# Side-chain swaps in a minibinder against CheW

An arginine on one strand of CheW, a chemotaxis protein from Rhodoblastus sp., stood out at this site, engaging the starting minibinder through a salt bridge, hydrogen bonds and packing. All structures and effects here came from computer prediction, and none was confirmed by experiment.

Target sequence: MSFEPSRMSSEAPRAAANALDGYFSIKVADDVFGLPVTRVQTIFRIGPVTRAPGGPRDIVGLVNLRGKIVTAVSLRRRLGLKAEGDGPGSLAIGIEHAGEAFALLVDEIGDVLSLAPDTTVAPPPHIARGRAKFAAAYHRVAGTLMPLLNIDAVFDFTEDR

Starting binder, 63 residues: NRLAELLKEMFNALLKRFIAFIKEAEELDDEEFNKISDEFFEELYELRDEIEELVEEEEEEEQ

The two are predicted to dock like this:
Amino acid sequence: MSFEPSRMSSEAPRAAANALDGYFSIKVADDVFGLPVTRVQTIFRIGPVTRAPGGPRDIVGLVNLRGKIVTAVSLRRRLGLKAEGDGPGSLAIGIEHAGEAFALLVDEIGDVLSLAPDTTVAPPPHIARGRAKFAAAYHRVAGTLMPLLNIDAVFDFTEDR
Amino acid sequence: NRLAELLKEMFNALLKRFIAFIKEAEELDDEEFNKISDEFFEELYELRDEIEELVEEEEEEEQ
Repeated sequence: MSFEPSRMSSEAPRAAANALDGYFSIKVADDVFGLPVTRVQTIFRIGPVTRAPGGPRDIVGLVNLRGKIVTAVSLRRRLGLKAEGDGPGSLAIGIEHAGEAFALLVDEIGDVLSLAPDTTVAPPPHIARGRAKFAAAYHRVAGTLMPLLNIDAVFDFTEDR
Repeated sequence: NRLAELLKEMFNALLKRFIAFIKEAEELDDEEFNKISDEFFEELYELRDEIEELVEEEEEEEQ
């Protein structure tokens, strides 16, 4: 043991790491979400998709990410939209969740975002029920509302029926 | 600190340029796109690690 674990768990988070959480937007149909760069392993175009019969509907199948086979999840399907843009050449974001890498299919990469903690706002009153769980927070950005993607909810299939 | 602040500005500028590249790279072959994107994220995170190390050293000196 070269280091004491209790010191790591009880220490305040490092401010520089939080200050370097760059954000950018992603687009799926008419929906836009903010996403922290620190949760992104890469952005890539998928190759062939191997279907996984019997899995949740929102899982498109398996794809190759940097030589490893990972589960491809359609954000469009997670949002209850028609299944489109999920074949070879489609844009995906490599994201780690619970020690496992996933490919999150999106329609477009948007813009770099400037988010500060004091720009957080209350959720809007007319959010569709199936989409509210996929927003972790809301920020006001340049006069518009920017939901942050709830990555943990996106990859949590334990509540899917 | 001014050095850490400069490096943070470089980090954000690099991210901004890459995001602009993605939007303009529609005609790139998928394999070339993926290679450039992978190299970008490797470089971005190396820069982040350098900045975190510098900030840690400054915080320790100020304590």

The arginine was CheW R45, held by the binder's D30 and by the loop between its two helices. Helix 1 lay across target L20, F24, I109 and V112, while helix 2 followed target V40 through R45. Each step swapped binder residues in the working design, the best so far, and was compared with it.

## Step 1: F11->Y and I19->V

F11->Y with I19->V was favored by the calculation and became the working design. Y11, in helix 1, packed on target L20 as the phenylalanine had. The shorter V19 kept target D111 and V112 but let go of F24 and I109. Binder F18 and F41 now reached target F24, so the smaller residue may have let the rings settle in, though neither swap was tested alone.

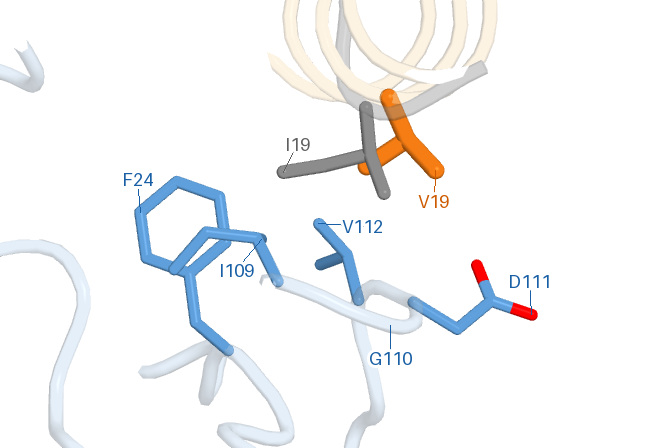
I19->V near target F24, I109, D111 and V112, with the old side chain gray, the new one orange and target residues blue. Each close-up shows one of several predicted models, with close polar atoms joined by dashes; some don't hold up in repeat predictions, and the text doesn't count them.

## Step 2: F18->M and I22->V

The helix 1 swaps F18->M and I22->V were predicted to be harmless, but brought no gain and were not kept. Methionine covered target F24 and I43 just as the ring had, and V22 retained target I109 while adding I43. This greasy patch apparently accepted more than one nonpolar shape.

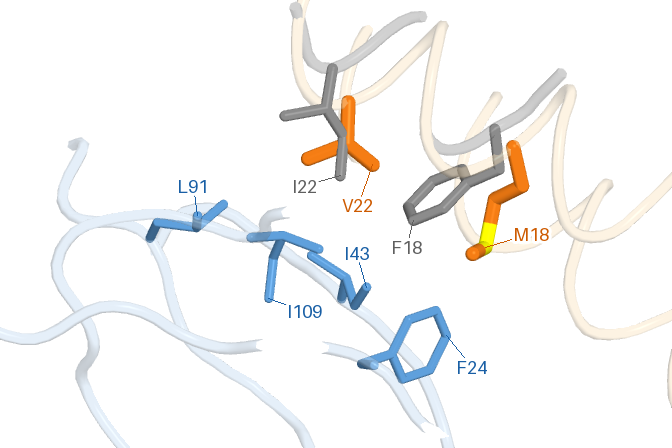
F18->M and I22->V beside target F24, I43, L91 and I109.

## Step 3: A25->V and Q63->W

A25->V plus Q63->W made a poorer predicted binder. In the loop, the backbone of A25 had hydrogen-bonded to target R45, whereas V25 only grazed it. A branched side chain may have disturbed the loop's fit. Position 63, at the binder's tip, had no lasting target contact before or after.

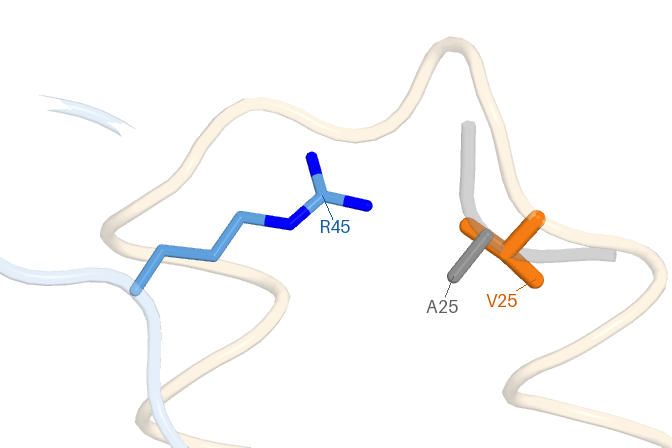
A25->V next to target R45.

## Step 4: L15->W and F33->H

The calculation strongly disfavored L15->W with F33->H. L15, in helix 1, had rested on target V37 and V112. Tryptophan added F24, V40 and I43, but the binder shifted and its F18 and V19 lost contacts, suggesting crowding. In helix 2, F33 had packed on target F44, R45 and L91, while the more polar histidine kept only R45. Either swap could have been responsible.

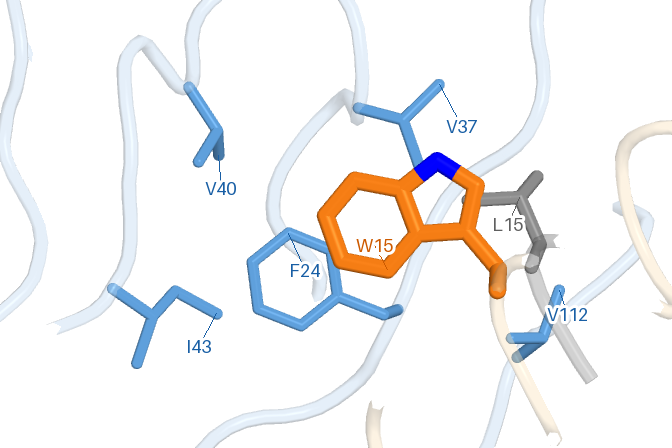
L15->W among target F24, V37, V40, I43 and V112.

## Step 5: L15->W and S37->Y

Pairing L15->W with S37->Y also gave a much poorer predicted binder. W15 reached target F24, V40 and I43 but left V112, and binder F18 and V19 again lost their hold as the pose moved. S37, in helix 2, had hydrogen-bonded to the backbone of target I43. Tyrosine instead bonded to T42 and leaned on R66. The repeated disruption pointed to W15 without clearing Y37.

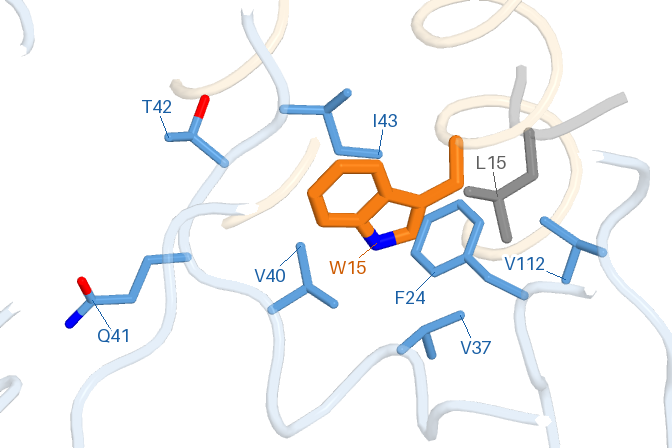
L15->W with target F24, V37, V40 through I43, and V112.

## Step 6: V19->N and F41->Y

V19->N and F41->Y together were predicted to be very harmful. N19 kept the valine's packing and added hydrogen bonds to the backbone of target G110 and V112. F41, in helix 2, had spanned target F24 and V40 through I43, but tyrosine lost F24 and I43. Its hydroxyl probably suited that nonpolar spot badly, although stripping water from the asparagine may have cost something too.

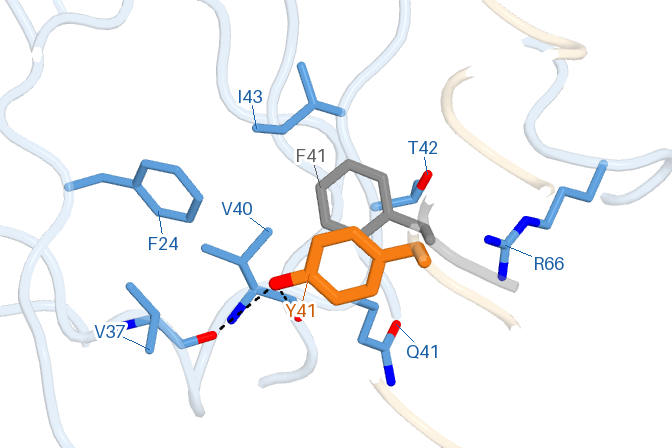
F41->Y against target F24, V37, V40 through I43, and R66.

## Step 7: Y45->H and E52->A

With Y45->H and E52->A in helix 2, the design was a better predicted binder, and both swaps were carried forward. Like the tyrosine, H45 hydrogen-bonded to the backbone of target V40 and packed on Q41. Neither residue at 52 touched the target steadily. Binder L15 gained target F24 and binder R48 left target T38, but the contacts did not clearly explain the improvement.

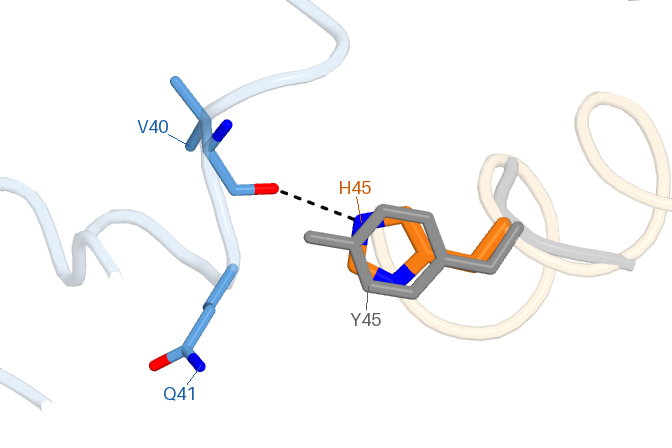
Y45->H beside target V40 and Q41.

## Step 8: L28->I and D49->S

L28->I with D49->S was disfavored by the calculation. Loop residue 28 kept its backbone hydrogen bond to target R45, and position 49 in helix 2 stayed off the interface. The binder nevertheless moved, its L15 leaving target F24 and its R48 leaving target L20. An indirect effect on loop or helix shape seemed plausible.

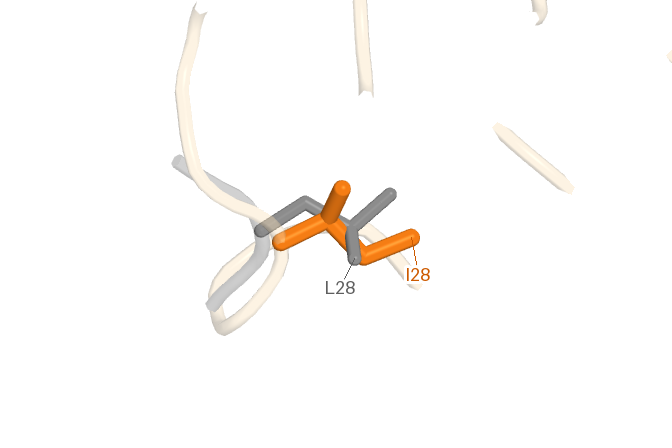
L28->I, with the old binder laid onto the new pose and no target residue near enough to draw.

## Step 9: E59->D and E60->H

The calculation was indifferent to E59->D and E60->H, so the working design stood. Both positions lay at the far end of helix 2, without persistent target contacts in either version. Binder D38 went from a salt bridge with target R66 to simple packing, at no evident cost.

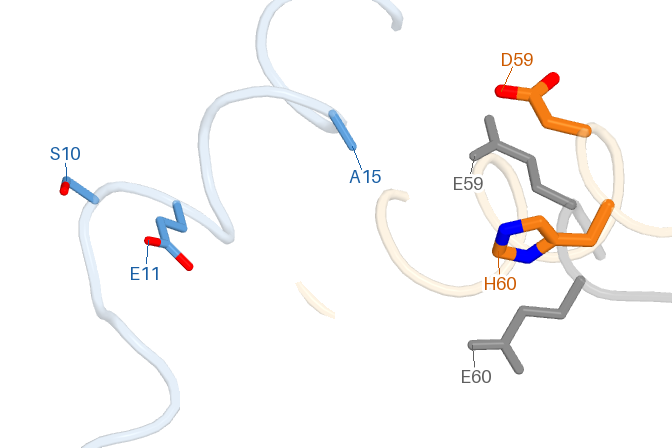
E59->D and E60->H, shown with target S10, E11 and A15.

## Step 10: L28->S and R48->F

A much poorer predicted binder came from L28->S and R48->F. S28 preserved the backbone bond to target R45. In helix 2, R48 had packed on target L20, and phenylalanine added A17 and T38. The contacts offered little explanation, but losing the leucine may have loosened the binder's own turn.

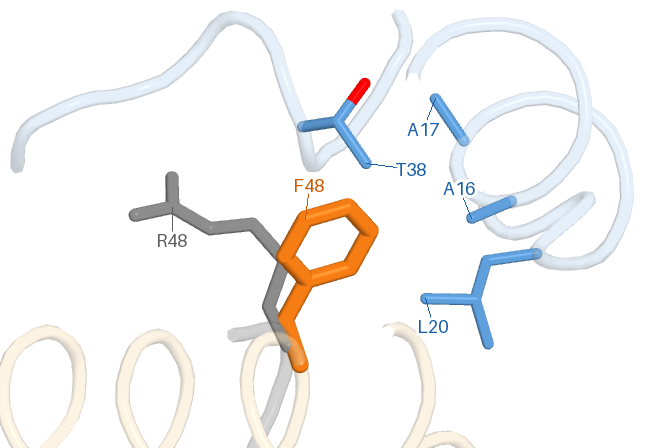
R48->F near target A16, A17, L20 and T38.

## Step 11: M10->E and N12->M

M10->E and N12->M, early in helix 1, were predicted to be neutral and were left behind. Position 10 remained clear of the target. M12 reached target G22, which the asparagine had not, but a glycine presumably offered little surface to bury.

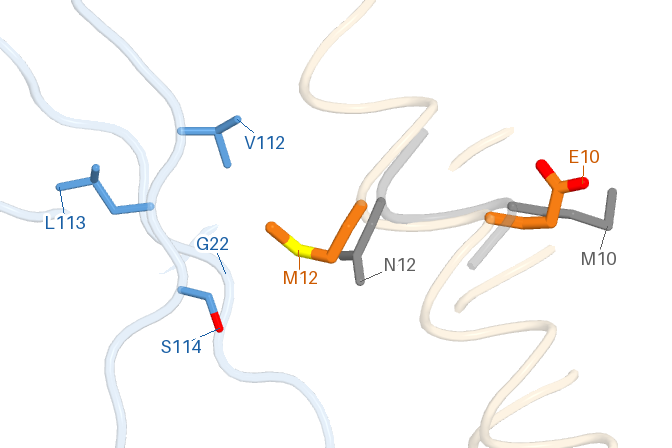
M10->E and N12->M with target G22, V112, L113 and S114.

## Step 12: F18->L and D49->M

Swapping F18->L and D49->M gave a comparable predicted binder, which was not adopted. Leucine kept target F24 but lost I43, and position 49 still made no regular contact. The pose shifted and binder H45 lost its bond to target V40. As with methionine, position 18 seemed able to manage without a ring.

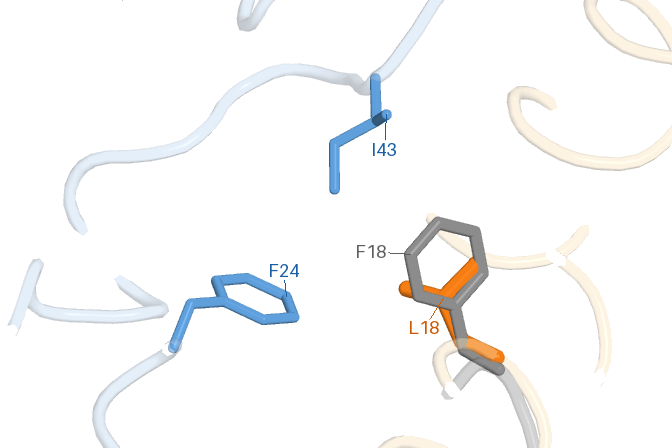
F18->L beside target F24 and I43.

## Step 13: E26->Q and F33->I

E26->Q with F33->I was heavily disfavored by the calculation. Loop residue E26 had only brushed target R45, and glutamine drifted clear. F33 had covered target I43, F44, R45 and L91, yet isoleucine held none of them. The binder moved, and its L15 and F18 came off target F24. Together with the histidine variant, this suggested that position 33 needed a large nonpolar ring.

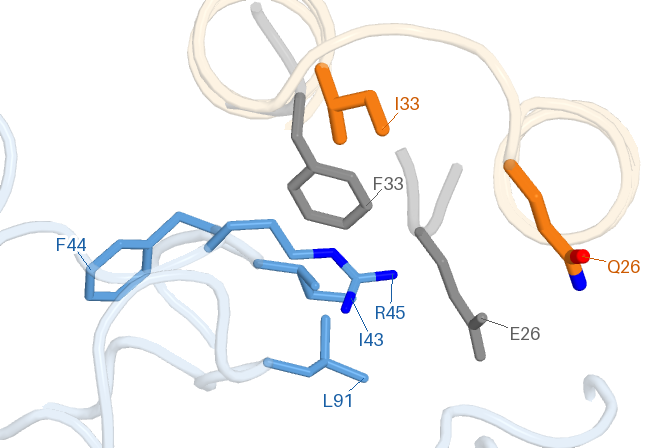
F33->I and E26->Q near target I43, F44, R45 and L91.

## Step 14: A25->W and S37->V

The combination of A25->W and S37->V was predicted to be harmful. Like valine earlier, W25 gave up the backbone bond to target R45. V37 packed on target I43 but had no hydroxyl to bond to its backbone. Both losses could have mattered.

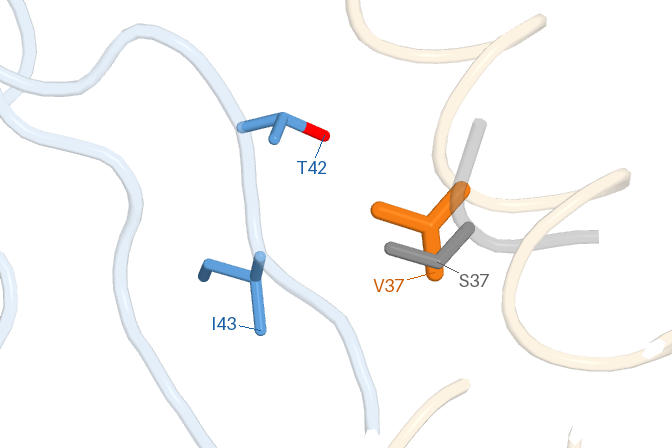
S37->V against target T42 and I43.

## Step 15: I22->T and E59->K

I22->T and E59->K were predicted to be harmless, and the working design stayed unchanged. I22 had packed on target I43 and I109, while the smaller, polar threonine just skimmed I109. Position 59 remained out of contact despite its reversed charge. The packing at 22 therefore looked dispensable.

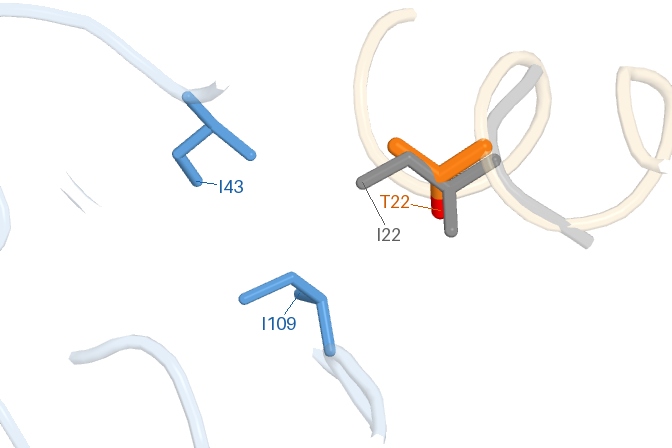
I22->T beside target I43 and I109.

## Step 16: N34->E and S37->I

N34->E with S37->I produced a far poorer predicted binder. N34, in helix 2, had packed on target F44 and hydrogen-bonded to the backbone of R45, but glutamate turned to target R66 instead. I37 traded the serine's bond to target I43 for packing. Binder D38 and H45 also lost hydrogen bonds, so helix 2 seemed to have lost much of its polar grip on the strand.

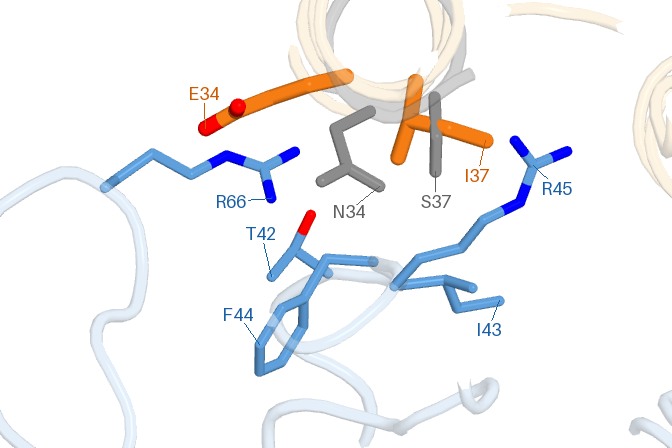
N34->E and S37->I along target T42 through R45, with R66.

## What the predictions favor on CheW

The best design carried F11->Y, I19->V, Y45->H and E52->A. It was a far better predicted binder than the start, with a confidently modelled interface.

Final binder: NRLAELLKEMYNALLKRFVAFIKEAEELDDEEFNKISDEFFEELHELRDEIAELVEEEEEEEQ

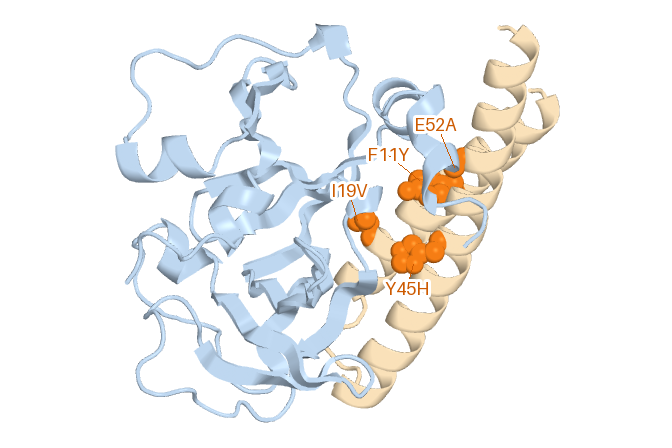
The final complex, with the target pale blue, the binder pale orange and side chains that differ from the start as orange spheres.

Because the swaps came in pairs, preferences at single positions remain inferences. The predictions favor phenylalanine at binder 33, over target F44 and L91, and at 41, against target F24 and I43. Around target F24 and V112, they favor moderate nonpolar residues: leucine at binder 15 and valine at 19. Binder positions 18 and 22 tolerated smaller side chains.

Along the target strand, they favor compact hydrogen-bonding residues: binder N34 at the R45 backbone, S37 at I43 and H45 at V40. Target R45 was best served by a binder loop keeping A25 and L28, with the D30 salt bridge present but untested.

The changes to avoid are tryptophan at binder 15, extra bulk at 25 or 37, replacing the ring at 33 and, less certainly, a hydroxyl at 41. Added contacts elsewhere did not rescue designs that gave up these features.